# Side-chain changes in a nanobody designed against an MmcQ/YjbR family protein

The starting design was a 119-residue nanobody modelled against an MmcQ/YjbR family DNA-binding protein from Myxococcota. All structures and binding effects described here were computed, not measured. Residues are numbered sequentially along each chain, without antibody-specific numbering.

Target sequence: MAAPRKTDKTADALRERALEYPETEEHFPWGERAIKVKGKVFLFLRADKTGLGLSLKLPLSGPDALREDFAEPTGYGLGKSGWVSFRFAPTVTPPTARLLGWLDESFRAVAPKTLVASLPPAKAPPQKRAAAKKAPAKKAATKAKRTAATKAPRR

Starting nanobody: QVQLVESGGGLVQAGGSLRLSCGASGTISNLVMVGWYRQASGKQRELVASIILLGSINYADSVKGRFTISRDNAKNTVYLQMNSLKPEDTAVYYCKAALLRGDRLYPYWGQGTQVTVSS

The predicted pose of the binder on its target:
């Protein structure tokens, strides 16, 4: 028996979370799962023996997501509208938490504004700073001192 | 604005082959999904084969290994190659395509072409 695919677990998490948003429905318009809010699609999702594929509307995070080798602009002109497509081979462990964060952005971009206003605020991605205790220990670096770094971009 | 017209249907003996074509007006390269459905007499319309985002392809289990969908964007044409035909494949075959605009899917259907497979 073949082992369960890691991509199937991520697909299930994405589907379950997408359907937890208000006013959502699941459709299969050409056999591909499309999840809609009030008639508009915010998630296309496919998982099978070839792996995981999905597309999300990312007007804010799109450029950052597109730096990843698993992401590309959605074809057929949709990339100009902020759509990003993601693909993962069946043996890869997808970055589920990042994908769930991008799913939240897609829902908020597509859903009616009044519906979005009824949700808890979006959780900011961790920038961070974990910071709490660790980052600071580094002197971070002397030259990147806060005072000097205030005008110089840090890497 | 997009109109779809099917051709290539007809009568064929079991075991034979047919190639369906679906011509599209406008620019099919702006369509996010294209596919073929069929409806046998007295049955509900069912998906046969589709090409969806990023070129992913779906087939109904009943046609896997026998049918092949393809598209030629330069000619605005979608094809369904049907091999090893069985009487159970007898149906009206419809081309379907969608445009995604304003995050809504807008489907377009062809008028259908009859395929009849005799024993």
């Amino acid at each position: 028996m073949a082992a369960p695919r890691k991509t199937d677990k991520t697909a299930d998490a994405l589907r379950e979370r997408a359907l937890e948003y208000p006013e959502t429905e699941e459709h299969f318009p050409w056999g591909e799962r499309a999840i809609k809010v009030k008639g508009k699609v915010f998630l296309f999702l496919r998982a099978d023996k070839t792996g995981l594929g999905l597309s999300l509307k990312l007007p804010l995070s799109g450029p950052d997501a597109l730096r990843e080798d698993f992401a590309e602009p959605t074809g057929y002109g949709l990339g100009k509208s902020g759509w990003v497509s993601f693909r993962f081979a069946p043996t890869v462990t997808p970055p589920t938490a990042r994908l769930l964060g991008w799913l939240d952005e897609s829902f908020r971009a597509v859903a009616p504004k009044t519906l979005v206003a009824s949700l808890p605020p979006a959780k900011a991605p961790p920038q961070k700073r974990a910071a709490a205790k660790k980052a600071p220990a580094k002197k971070a670096a002397t030259k990147a001192k806060r005072t000097a770094a205030t005008k110089a971009p840090r890497r | 604005q997009v109109q779809l017209v099917e051709s290539g249907g007809g009568l064929v003996q079991a075991g034979g082959s047919l190639r369906l074509s679906c011509g599209a007006s406008g620019t099919i390269s702006n369509l996010v999904m294209v596919g073929w459905y069929r409806q046998a007499s007295g049955k509900q319309r069912e998906l046969v084969a589709s090409i969806i985002l990023l070129g992913s392809i779906n087939y109904a289990d009943s046609v896997k290994g026998r049918f092949t969908i393809s598209r030629d964007n330069a000619k605005n044409t979608v094809y369904l190659q049907m091999n090893s035909l069985k009487p159970e494949d007898t149906a009206v075959y419809y081309c379907k395509a969608a445009l995604l605009r304003g995050d809504r899917l807008y489907p377009y259907w062809g008028q259908g072409t009859q395929v009849t497979v005799s024993s």

The nanobody's CDR3 lay across target Val41, Phe44, Leu78 and Trp83 and reached a lysine-rich stretch around Lys40. CDR2 met target Glu32, Arg46 and Arg87, while residues from all three CDRs gathered around Trp30, in a target loop.

## Leu100Asp

The first trial changed CDR3 Leu100, which rested against target Phe44, Leu78 and Trp83. Predicted binding was far weaker, and the leucine stayed. No reliable pose emerged, probably because a short, charged side chain is costly to bury among hydrophobic residues.

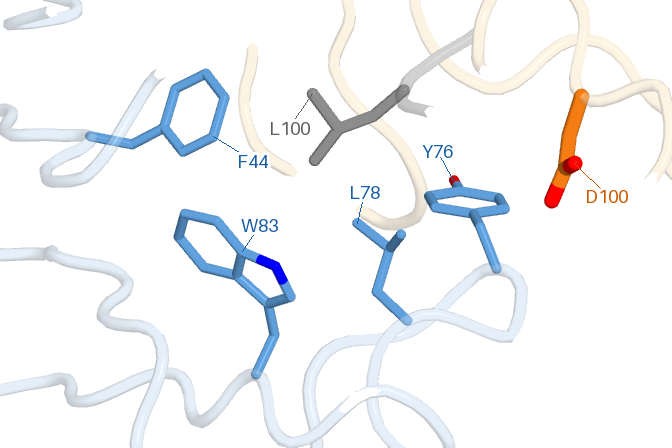
Leu100Asp is overlaid on the earlier pose near Phe44, Tyr76, Leu78 and Trp83, with the old side chain gray, the new one orange and target residues blue. Here and below, any dashes link polar atoms that lie close in one sampled model; the text follows the consensus of the predictions, so the two can differ.

## Asn58His

In CDR2, Asn58 hydrogen-bonded to target Arg46 and the backbone of Trp30. Histidine was predicted to be tolerated, without advantage, and was not kept. It formed no lasting contact, suggesting that those bonds contributed little.

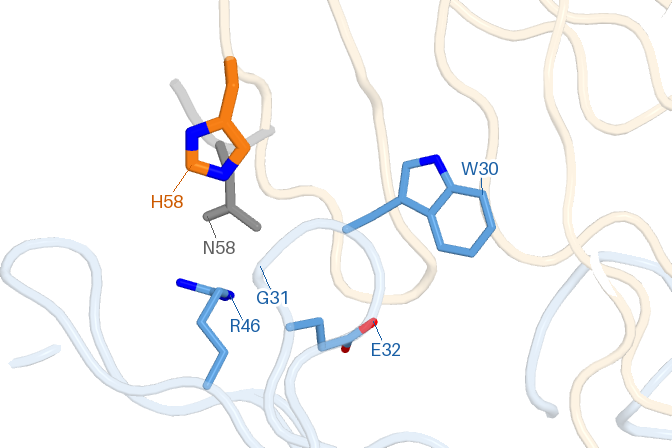
Asn58His is shown with target Trp30, Glu32 and Arg46.

## Gly35Thr

Gly35 in CDR1 only grazed target Trp30. The calculation neither favored nor disfavored threonine, so glycine remained. Threonine hydrogen-bonded to Trp30, but binder Ser50 lost its packing against that residue, perhaps offsetting the gain.

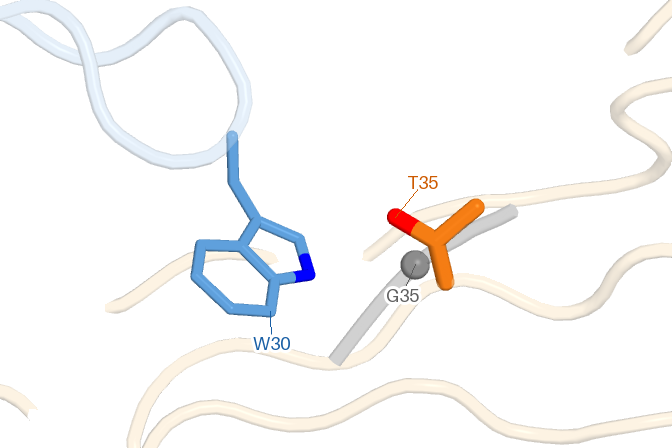
Gly35Thr is shown beside target Trp30.

## Leu105Met

CDR3 Leu105 lay against target Pro29, Val41 and Phe44. Methionine left predicted binding essentially unchanged and was not adopted. It reached the same partners, as might be expected of a similarly sized nonpolar side chain.

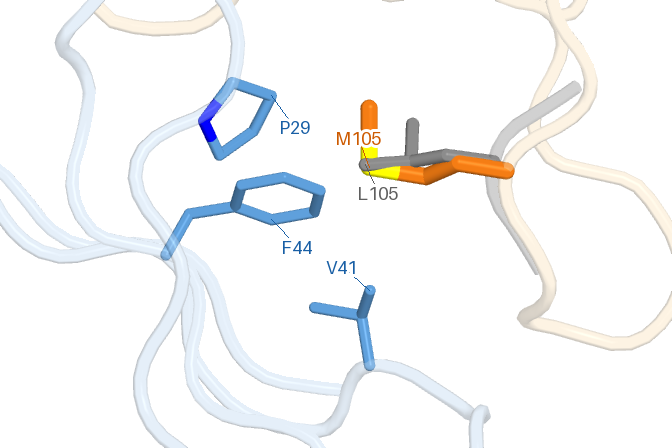
Leu105Met is shown with target Pro29, Val41 and Phe44.

## Ser29Lys

Ser29 in CDR1 made glancing contact with target Tyr76. Lysine was expected to have little effect on affinity and was set aside. It too remained peripheral, while neighboring binder residues gained contacts with Tyr76 and lost others with Leu78 and Phe44.

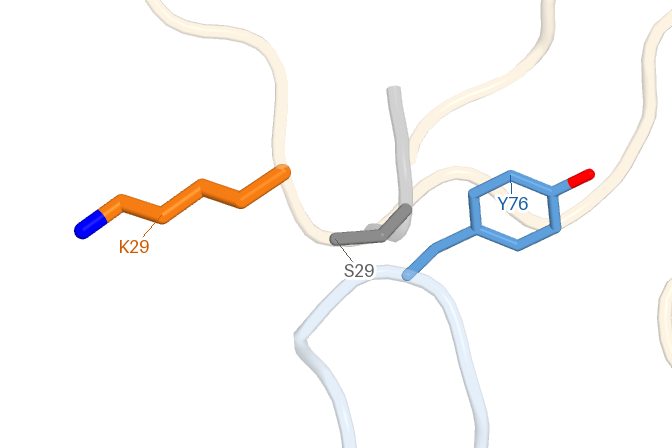
Ser29Lys is shown near target Tyr76, with the old binder overlaid on the new pose.

## Val34Met

Val34, also in CDR1, scarcely reached target Trp30. Methionine was predicted to be advantageous, and this variant became the best design so far. Met34 made no persistent target contact, although binder Ser56 now met target Arg46. The contacts do not readily explain the gain, which may have come from packing within the nanobody.

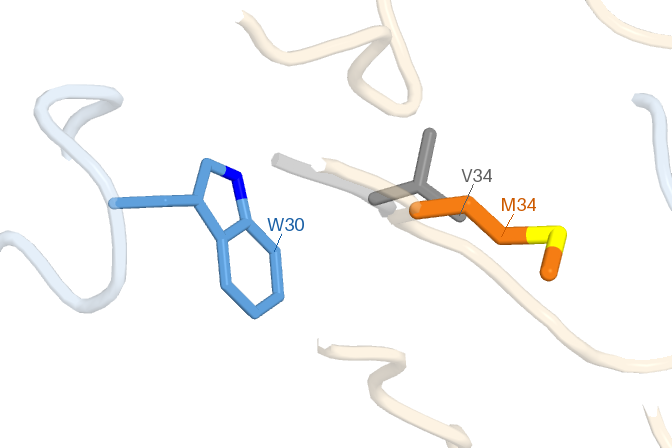
Val34Met is shown with target Trp30.

## Ile52Leu

In the Met34 design, CDR2 Ile52 sat against target Trp30 and Glu32. Predicted binding was stronger with leucine, and the change was carried forward. Leucine kept both partners, while binder Val32 reached target Tyr76, Met33 reached Glu32, and Leu53 formed a backbone hydrogen bond to Glu32. Moving the side-chain branch away from the backbone may have let the loops settle more closely.

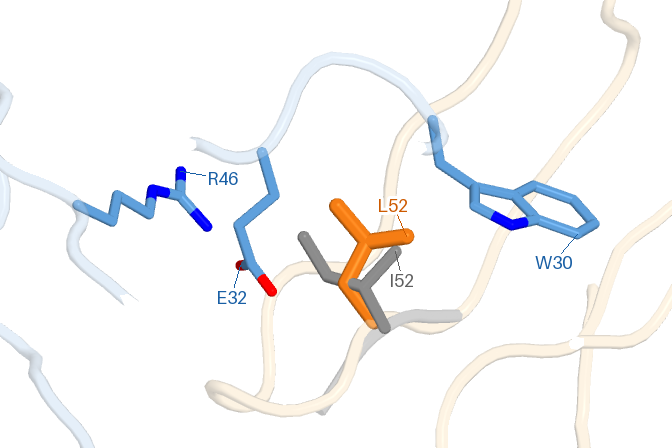
Ile52Leu is shown with target Trp30, Glu32 and Arg46.

## Ala98Asp + Gly102Asp + Asp103Asn

In CDR3, Ala98 brushed target Trp30 and Gly102 brushed Lys40. Asp103 lay against target Lys40, Lys57 and Val110, formed a salt bridge with Lys57, and hydrogen-bonded to Trp83 and, backbone to backbone, to Val41. The combined changes were expected to enhance affinity, and all three entered the best design so far.

Asp98 packed against Trp30 and hydrogen-bonded to it, plausibly through the indole NH. Asp102 stayed marginal, though its charge could suit the nearby lysine. Asn103 kept the bonds to Val41 and Trp83 and replaced the salt bridge with a hydrogen bond. Elsewhere, binder Ser56 took up a bond to target Glu32 as Met33 and Leu53 released that residue. No single change could be credited, since none was tried alone.

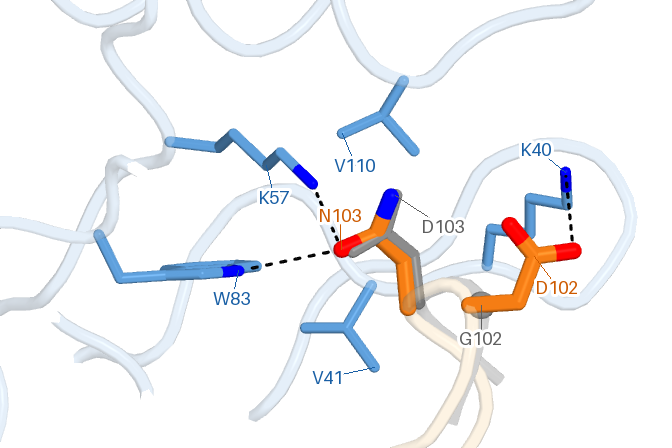
Gly102Asp + Asp103Asn is shown with target Lys40, Val41, Lys57, Trp83 and Val110.

## Leu53Ile

CDR2 Leu53 now touched target Phe44, Thr74 and Tyr76. Its isomer isoleucine was predicted to be tolerated but was not retained. It lost Tyr76 and kept the other partners, which apparently sufficed.

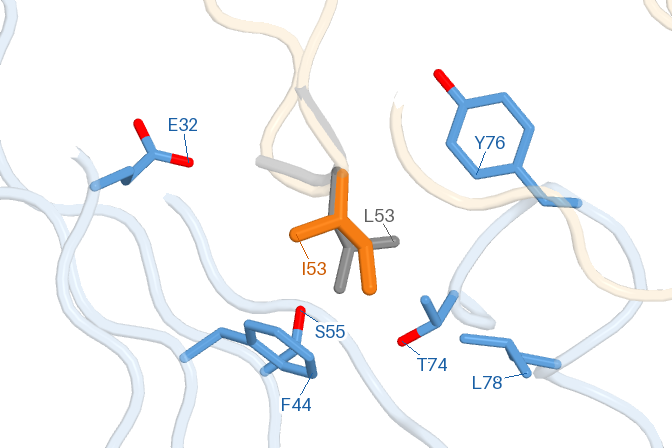
Leu53Ile is shown with target Phe44, Thr74 and Tyr76.

## Ser50Thr

Ser50 in CDR2 rested on target Trp30. Threonine was disfavored by the calculation, so serine stayed. The contact persisted, leaving the loss unexplained, although the extra methyl group may have crowded the tryptophan.

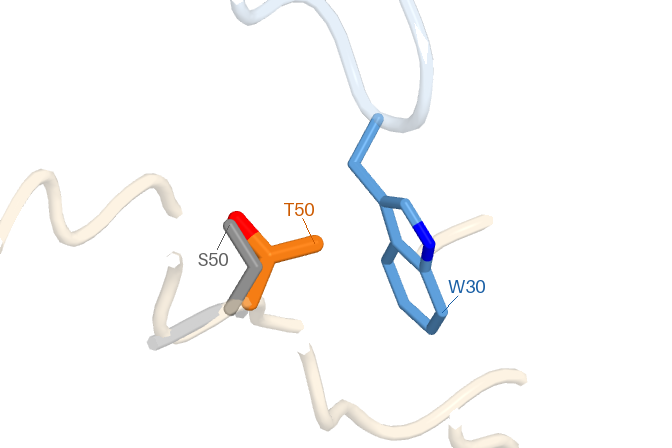
Ser50Thr is shown beside target Trp30.

## Leu100Arg

This trial returned to binder Leu100, still seated on target Phe44, Leu78 and Trp83. Arginine was predicted to be severely damaging and was discarded. As with aspartate, the complex could not be placed with confidence, suggesting that this hydrophobic patch resists charge of either sign.

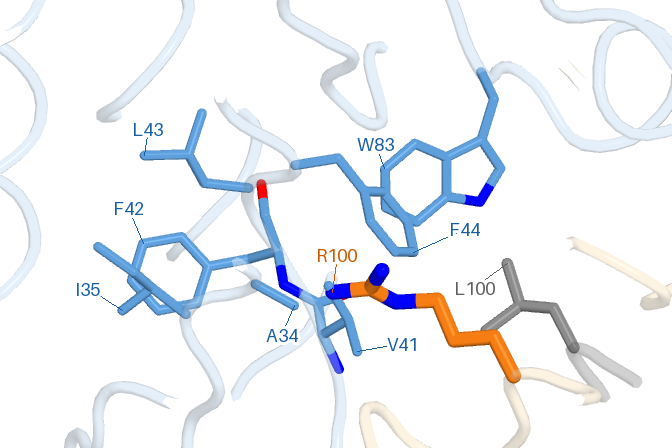
Leu100Arg is overlaid on the earlier pose near target Val41, Phe44 and Trp83.

## Lys96Phe

At the base of CDR3, Lys96 lay against target Trp30. Phenylalanine was expected to reduce affinity sharply and was rejected. Its ring hardly met Trp30, and despite new hydrogen bonds from CDR2, binder Val32 lost target Tyr76 and Leu105 lost Phe44. A flexible lysine can lie along an indole and offer a cation–π interaction, which a rigid, neutral ring probably could not replace.

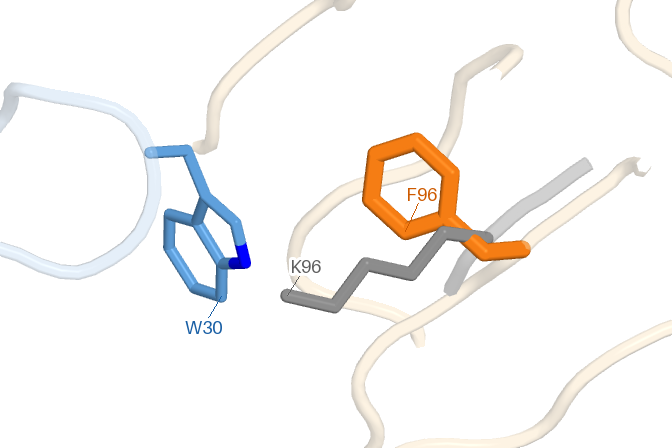
Lys96Phe is shown beside target Trp30.

## Gly35Leu + Leu52Val + Leu100Trp

Binder Gly35 skimmed target Trp30, Leu52 touched Trp30 and Glu32, and Leu100 sat on Phe44, Leu78 and Trp83. With all three changed, predicted binding was much weaker, and the variant was dropped. Leu35 remained marginal, Val52 kept the same partners, and Trp100 added target Val41. However, the pose shifted, and CDR1 lost its contacts with Leu78 and Phe44. Added bulk may have displaced the nanobody, but the changes could not be separated.

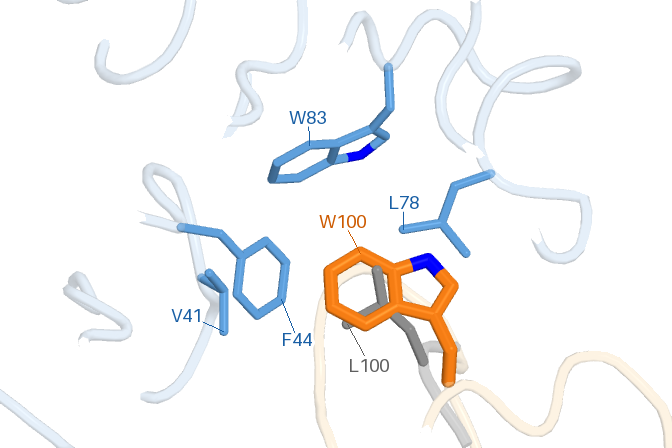
Leu100Trp is shown with target Val41, Phe44, Leu78 and Trp83.

## Arg104Trp

CDR3 Arg104 lay along target Gly39 and Lys40 and hydrogen-bonded to the Lys38 backbone. The calculation was indifferent to tryptophan, and arginine remained. Tryptophan preserved the packing without the hydrogen bond, so a large side chain covering this edge seemed sufficient.

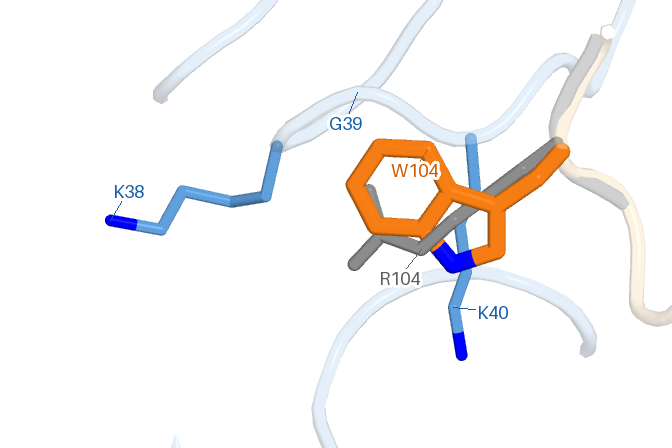
Arg104Trp is shown with target Lys38, Gly39 and Lys40.

## Met33Lys + Gly35Asp + Gly55Val

In CDR1, Met33 packed against target Trp30 and Phe44, and Gly35 grazed Trp30; CDR2 Gly55 lightly touched Arg87. This combination was strongly disfavored by the calculation and was not kept. Val55 packed against Arg87, but Lys33 lost Phe44 and only skimmed Trp30, and Asp35 held no contact. Binder Tyr37 and Lys96 also lost their packing on Trp30. The new charges may have disrupted that cluster, although no change was isolated.

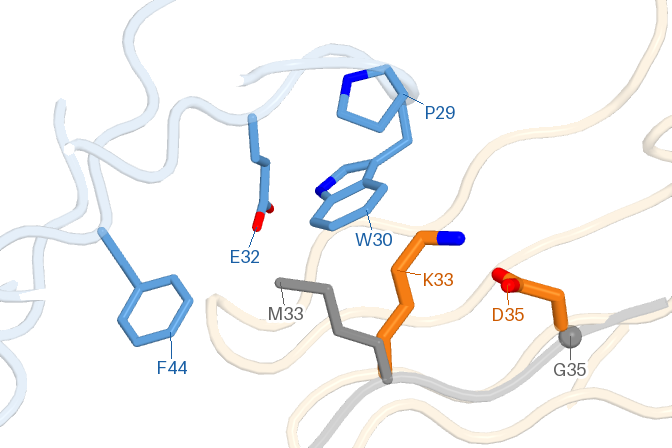
Met33Lys + Gly35Asp is shown with target Pro29, Trp30, Glu32 and Phe44.

## The resulting design

The best design overall carried Val34Met + Ile52Leu + Ala98Asp + Gly102Asp + Asp103Asn. Its predicted binding was far stronger than that of the starting nanobody, and its interface was modelled with confidence.

Final nanobody: QVQLVESGGGLVQAGGSLRLSCGASGTISNLVMMGWYRQASGKQRELVASILLLGSINYADSVKGRFTISRDNAKNTVYLQMNSLKPEDTAVYYCKADLLRDNRLYPYWGQGTQVTVSS

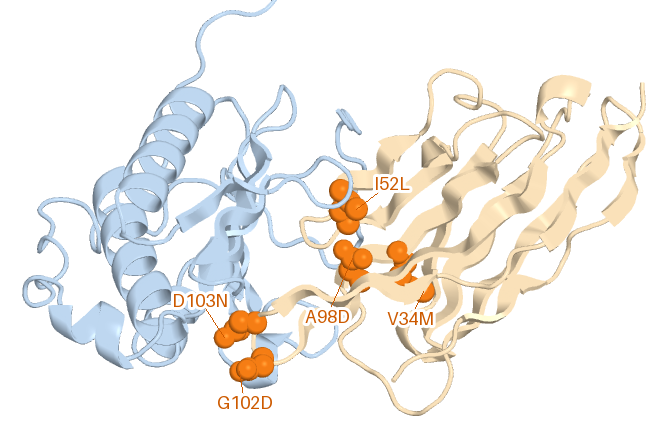
The final complex is shown with the target pale blue, the binder pale orange and the changed side chains as orange spheres.

## What the predictions favor against this target

The predictions favored a close fit to two neighboring target surfaces. The hydrophobic patch of Phe44, Leu78 and Trp83 was best served by leucine at binder position 100, flanked by Met33 and by medium-sized nonpolar residues at 53 and 105. Around target Trp30, the preferred binder residues were a small serine at 50, leucine at 52 and a flexible lysine at 96. Methionine at 34 was also favored, apparently indirectly.

Binder Asp98, Asp102 and Asn103 were favored as a group, with Asp98 bonding to target Trp30 and Asn103 to Val41, Lys57 and Trp83. Binder positions 29, 58 and 104 accepted the quite different residues tried there. The calculations argued against charge at 100, phenylalanine at 96 and even modest extra bulk at 50, and, less specifically, against the combinations that introduced bulk at 35 and 100 or charge at 33 and 35.